The target was redox-active disulfide protein 2, and the binder was a 94-residue minibinder.

Target sequence: MNIQVIGTGCPTCKTLLERTKEAVKLLGVSAEIEYITDVERIVAMGIMHSPVLVIDEKPVLVGSLPSIDKIKDLIQQAG

Starting binder sequence: PNFSKEDKLFETASLLDLLMKLIRKRFPGDKEMDEYFDRIERLVREIMEDPSRRVIRKLIRALEELEKHFDFKEDEKIERFLTVKINSLKSFLN

A model of the two together, with the target as the first chain:
Amino acid sequence: MNIQVIGTGCPTCKTLLERTKEAVKLLGVSAEIEYITDVERIVAMGIMHSPVLVIDEKPVLVGSLPSIDKIKDLIQQAG
Amino acid sequence: PNFSKEDKLFETASLLDLLMKLIRKRFPGDKEMDEYFDRIERLVREIMEDPSRRVIRKLIRALEELEKHFDFKEDEKIERFLTVKINSLKSFLN
Repeated sequence: MNIQVIGTGCPTCKTLLERTKEAVKLLGVSAEIEYITDVERIVAMGIMHSPVLVIDEKPVLVGSLPSIDKIKDLIQQAG
Repeated sequence: PNFSKEDKLFETASLLDLLMKLIRKRFPGDKEMDEYFDRIERLVREIMEDPSRRVIRKLIRALEELEKHFDFKEDEKIERFLTVKINSLKSFLN
């Protein structure tokens, strides 16, 4: 399972990264988490709002910061 | 748990700041373009300190002037990104 957290590197984006790491840990799933702040990649992906959570190349969260429980649900729905 | 309207404005401004850095790399040493980039960067910083309708309007105008002054036809994704962000900024004024 590949997970990408995409954002500007702001505190909100870093919080999403930390909550995503915790959700993966709590679920015990095998997942690779990548934090993407490269502007060329962001523009190429067509991302116009941040932060973004992408699971297995599917954006599941755009421009919001949900709870760890919600992120766990999103990860489970992708599996 | 809230991603407020103000937070969304800061995210829009942050994305524009990153985009300006990307575009600036493509026009090294261009003094006219540097003036546009410097103005936009200053307005982005001002929004993050004190978001006001006046500053948002100034940023919209500066971005529209950049878009008109320079032809981004080879970079369709950059042009689309600018258009979407200008519209996003306008939506904060409604």

The site comprised the target's T8 and C10 to C13, a mostly helical stretch from T37 to A44, and loop residues G46 to P51 and G63 to S67. All structures and effects on binding here were a model's predictions, not measurements.

Each step was compared with the best design so far, called the parent sequence. The starting binder had no reliable placement on the target.

## Step 1: position 3

The first swap was F to A at position 3, in a binder loop with no trustworthy contacts. It was expected to hurt. The binder remained unplaced, so the verdict was tentative and had no structural explanation.

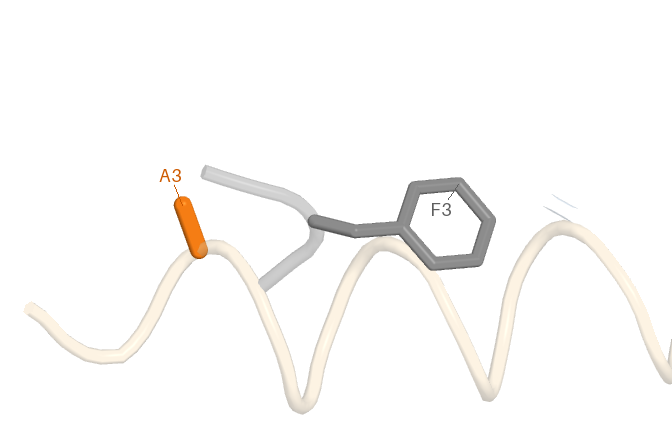
F to A at position 3, with the old binder overlaid on the new pose and no target residue near enough to draw; close-ups show old side chains gray, new ones orange and target residues blue. In every panel, a dashed line is a polar contact in that particular model; the description keeps to bonds found in a majority of the models.

## Step 2: positions 14 and 22

S to V at position 14 came with L to V at position 22, both in the binder's first helix and without known partners. Predicted affinity fell. Valine suits helices poorly, but with the pose unresolved, that reason was only a guess.

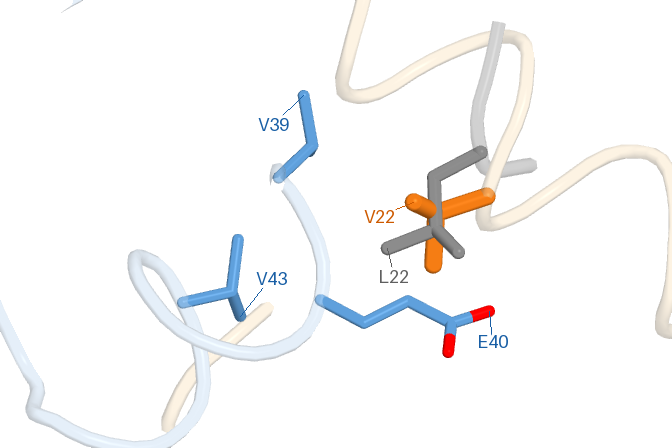
L to V at position 22, with target V39, E40 and V43.

## Step 3: positions 14 and 81

S to I at position 14 was paired with F to Y at position 81, in the fourth helix. Neither old residue had dependable contacts. The pair gave a predicted loss, again with no pose to explain it.

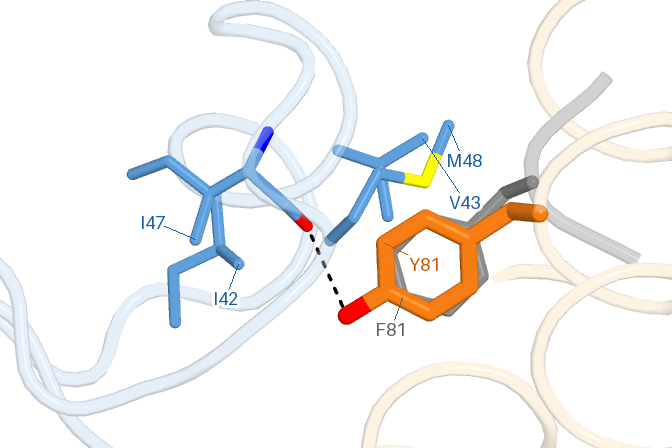
F to Y at position 81, with target I42, V43, I47 and M48.

## Step 4: positions 15 and 81

F to Y at position 81 returned alongside L to V at position 15, another first-helix residue without known partners. This was a poorer predicted binder, and its placement stayed uncertain.

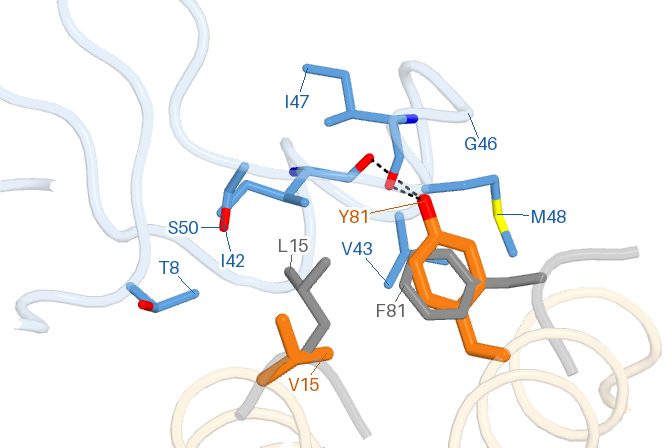
F to Y at position 81 and L to V at position 15, with target residues including T8, I42 and M48.

## Step 5: positions 11 and 18

E to Q at position 11 and L to I at position 18 altered first-helix residues whose contacts were also unknown. The swaps were expected to hurt. No credible pose emerged, and the starting binder remained the parent sequence.

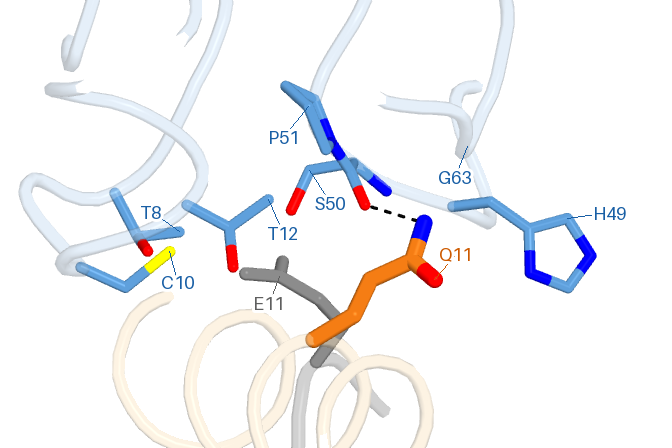
E to Q at position 11, with target residues including T8 and S50.

## Step 6: position 15

L to F at position 15 was tried alone, the leucine still having no assignable partners. Predicted affinity rose, and the swap was kept. The binder now had a credible pose, with F15 against target T8, I42 and M48. The broad ring probably covered this largely nonpolar patch well enough to anchor the helix.

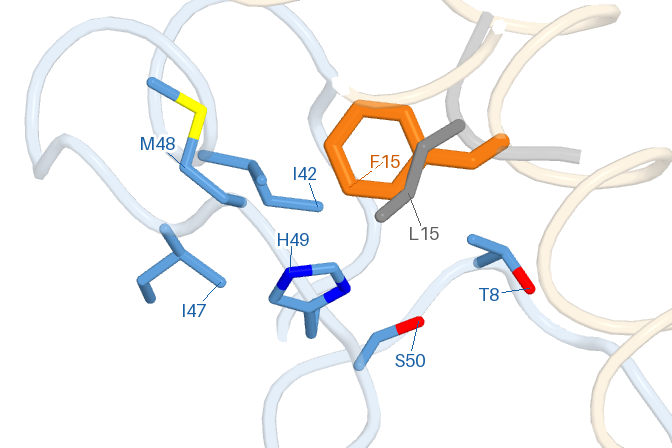
L to F at position 15, with target residues including T8, I42 and M48.

## Step 7: positions 1 and 3

P to S at position 1 accompanied F to M at position 3. The proline had grazed target L65, while the phenylalanine lay against T12, P51, G63, S64 and L65. A predicted gain carried both forward. S1 brushed target S64 and L65, and M3 kept the ring's partners except L65. A more flexible end may have fitted these loops better, though neither swap was isolated.

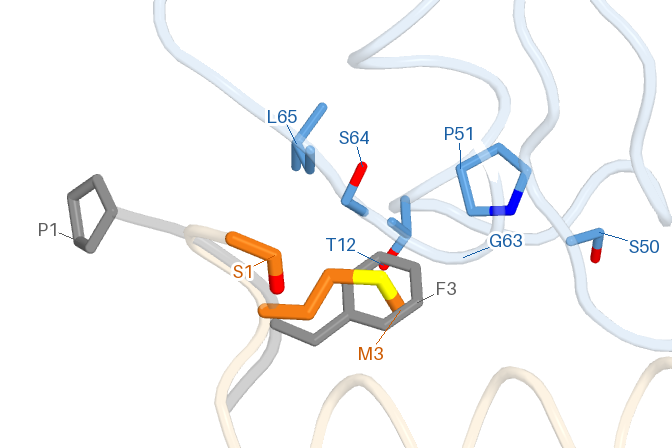
F to M at position 3 and P to S at position 1, with target residues including T12, P51 and L65.

## Step 8: positions 1 and 22

S to R at position 1 was combined with L to E at position 22. The serine had skimmed target S64 and L65, and the leucine had rested on V39, E40 and V43. Predicted affinity fell sharply. R1 only grazed L65, while E22 kept V39, lost V43 and put its negative charge near E40. Repulsion and lost nonpolar packing were the likely causes.

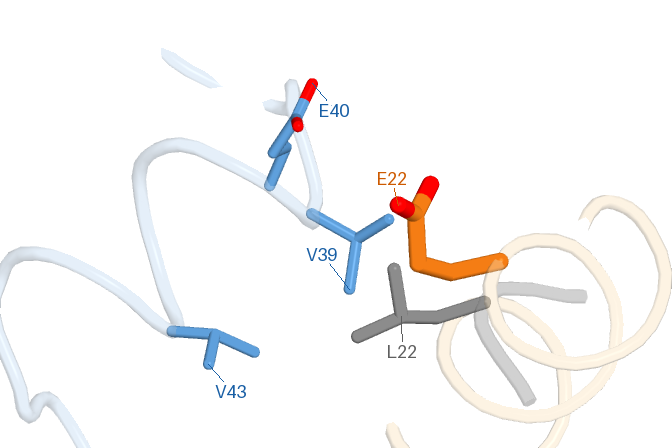
L to E at position 22, with target V39, E40 and V43.

## Step 9: positions 18 and 84

L to W at position 18 came with V to T at position 84. L18 had touched target T8 and V39, and V84 had touched M48. The predicted loss was large. Both positions kept their partners and W18 also reached D38, but binder F15 shifted from T8 toward V43 and H49, and L22 left V39. Despite a new hydrogen bond from binder K85 to H49, tryptophan's bulk may have unseated the helix.

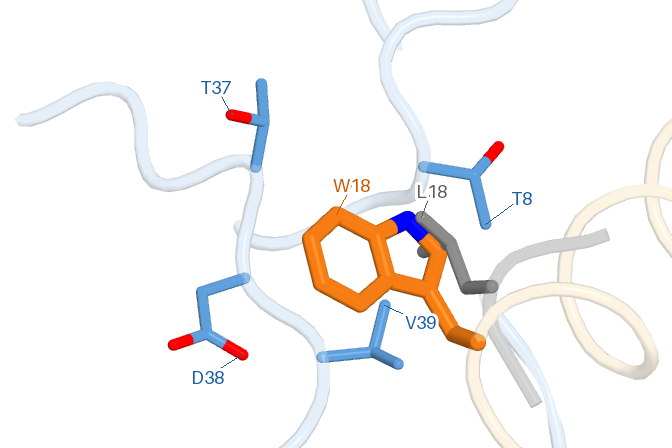
L to W at position 18, with target T8, T37, D38 and V39.

## Step 10: positions 18 and 81

L to F at position 18, beside target T8 and V39, joined F to M at position 81, whose ring had covered V43, G46, I47 and M48. The pair was expected to hurt. F18 added T37 and I42, and binder K85 bonded to H49. However, M81 lost I47, binder F15 lost I42, and binder S14 stopped packing against T8. The new ring possibly crowded its neighbours.

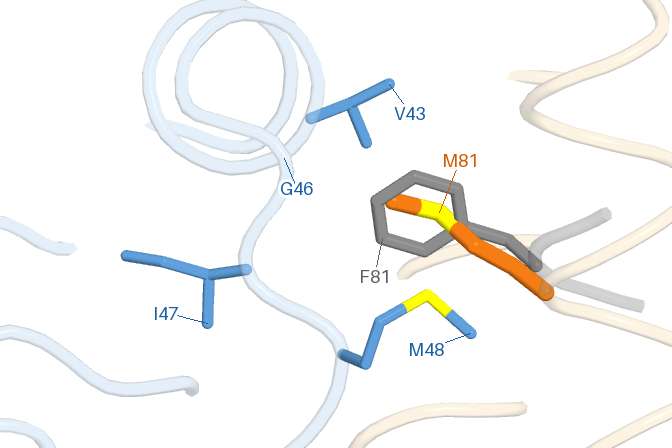
F to M at position 81, with target V43, G46, I47 and M48.

## Step 11: positions 7 and 47

D to Q at position 7 changed a first-helix residue that had brushed target T12. I to L at position 47, in the binder's second helix, changed one with no persistent target contact. This better predicted binder became the parent sequence. Q7 lightly touched T12 and L65, and L47 still had no regular partner. Such sparse contacts did not explain the gain.

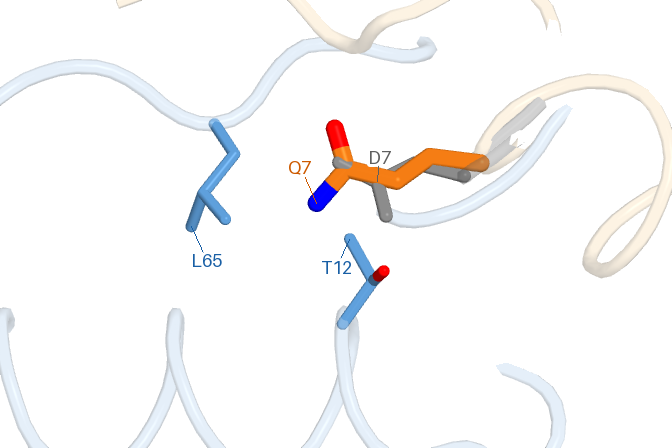
D to Q at position 7, with target T12 and L65.

## Step 12: positions 1 and 81

S to V at position 1 was paired with F to W at position 81. By now S1 hydrogen-bonded to the backbone of target L65, while F81 still covered V43, G46, I47 and M48. Predicted affinity fell steeply. V1 lost its hold, W81 traded packing on I47 for a bond to its backbone, and binder K77 left V43. Either the missing hydroxyl or the oversized ring could have been responsible.

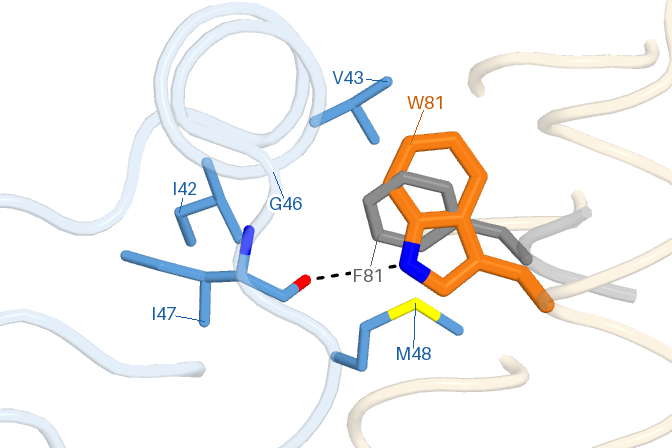
F to W at position 81, with target I42, V43, G46, I47 and M48.

## Step 13: positions 14 and 25

S to Q at position 14 came with K to Y at position 25. The serine had touched and hydrogen-bonded to target T8, and the lysine had formed a salt bridge with E40. A large predicted loss followed. Q14 bonded to T8's backbone and reached C10, while Y25 had no lasting contact and binder R26 took over E40. Perhaps that substitute bridge was inadequate, or glutamine was too long.

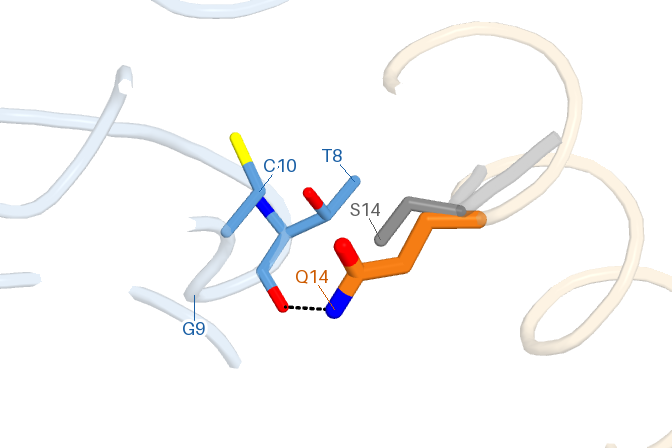
S to Q at position 14, with target T8, G9 and C10.

## Step 14: position 7

Q to L at position 7 replaced a side chain that had lightly touched target T12 and L65. It was expected to hurt badly. L7 only brushed T12, too small a contact change to account for the result. This peripheral spot may have suited a neutral polar residue.

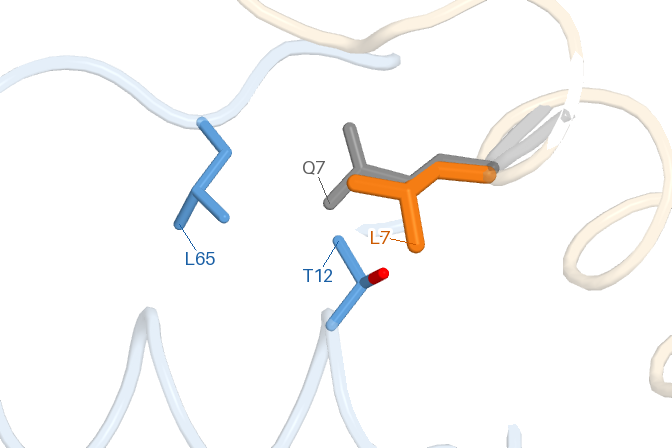
Q to L at position 7, with target T12 and L65.

## Step 15: position 18

L to Y at position 18 revisited the leucine against target T8 and V39. The design was a much poorer predicted binder. Y18 kept both partners and hydrogen-bonded to T8's backbone, and binder E11 gained a bond to S50's backbone. Since every aromatic tried here had accompanied a predicted loss, ring bulk probably outweighed the added bonds.

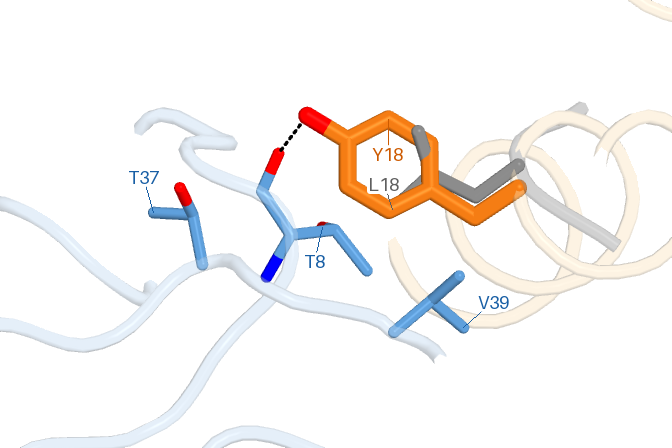
L to Y at position 18, with target T8, T37 and V39.

## Step 16: position 11

E to W at position 11 replaced a glutamate that had hydrogen-bonded to target T8 and S50 and leaned on S50. Predicted affinity fell drastically, and the binder could no longer be placed reliably. The carboxylate had likely served as a polar anchor that a bulky indole could not replace.

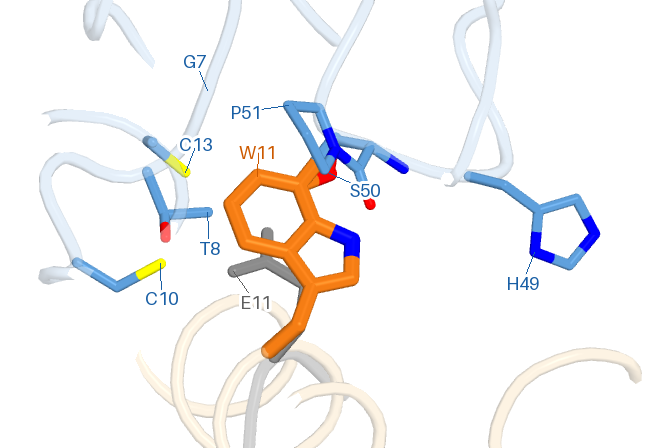
E to W at position 11, with target residues including T8, C10 and S50.

## Step 17: positions 14 and 88

S to A at position 14 accompanied S to D at position 88, in the fourth helix. S14 had bonded to and touched target T8, while S88 had grazed H49. The swaps were expected to help, and both were kept. A14 retained the packing without the bond, D88 hydrogen-bonded to H49, and binder F15 reached target I47. Alanine's helix preference and aspartate's pairing with histidine could each have contributed.

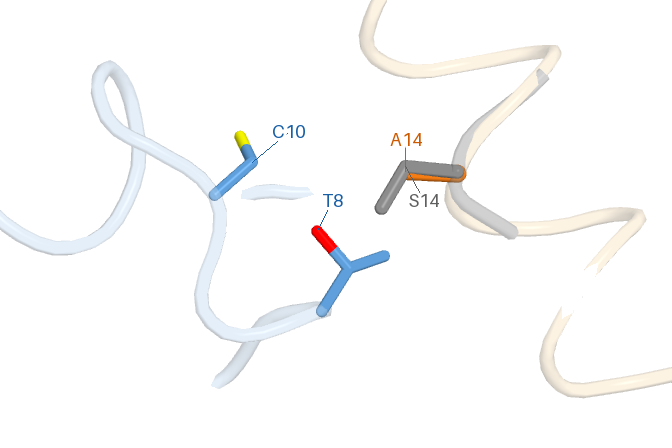
S to A at position 14, with target T8 and C10.

## Step 18: position 55

V to L at position 55 altered a third-helix residue with no sustained target contact. Predicted affinity was essentially unchanged, so the parent sequence stayed. L55 also lacked a partner, which probably explained the indifference.

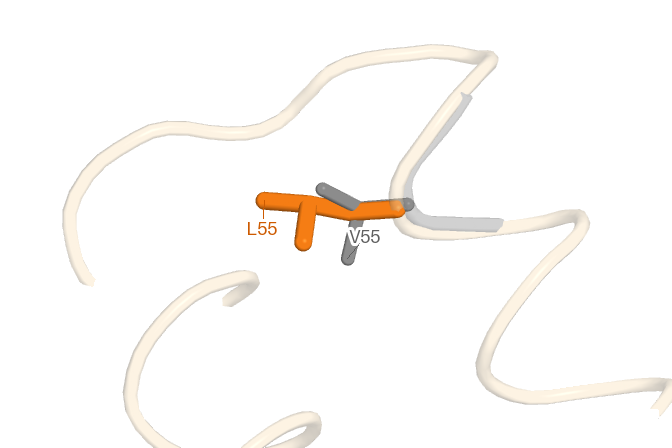
V to L at position 55, with no target residue near enough to draw.

## Step 19: position 80

R to L at position 80 replaced a fourth-helix arginine that had skimmed target M48. Predicted affinity held about level, and the swap was not kept. L80 packed against M48, but binder M3 lost a contact it had regained with L65, possibly cancelling any benefit.

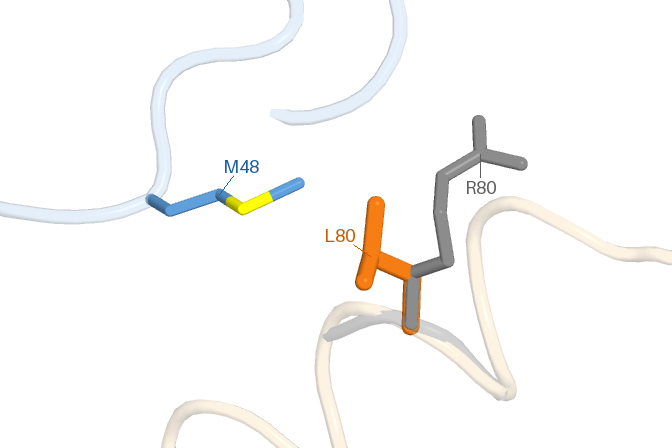
R to L at position 80, with target M48.

## What the predictions favored

The best design came from step 17, a far better predicted binder than the start, with a confidently modelled interface. It carried the new residues S1, M3, Q7, A14, F15, L47 and D88.

Final binder sequence: SNMSKEQKLFETAAFLDLLMKLIRKRFPGDKEMDEYFDRIERLVRELMEDPSRRVIRKLIRALEELEKHFDFKEDEKIERFLTVKINDLKSFLN

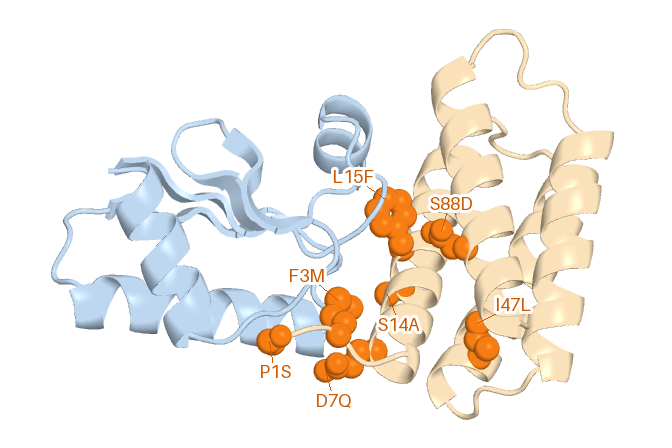
The final complex, with the target pale blue, the binder pale orange and side chains differing from the start as orange spheres.

The predictions favored a nonpolar centre: binder F15 on target T8, I42, I47 and M48, with F81 and V84 also covering M48. Binder L18 and L22 met V39, F10 lay against C10 and P11, and M3 reached T12, P51 and G63 to L65. F15 was the only gain traced to a single swap.

Around this centre, they favored matched polar partners: binder E11 for target T8 and S50, K25 for E40, K85 for the M48 backbone and D88 for H49. Small residues at positions 1 and 14 and glutamine at 7 completed the arrangement.

The clearest things to avoid were tyrosine at 18, tryptophan at 11 and leucine at 7. Paired swaps also argued, less directly, against other rings at 18, replacing F81 or K25, and placing an acid beside target E40. Extra contacts alone did not ensure a predicted gain.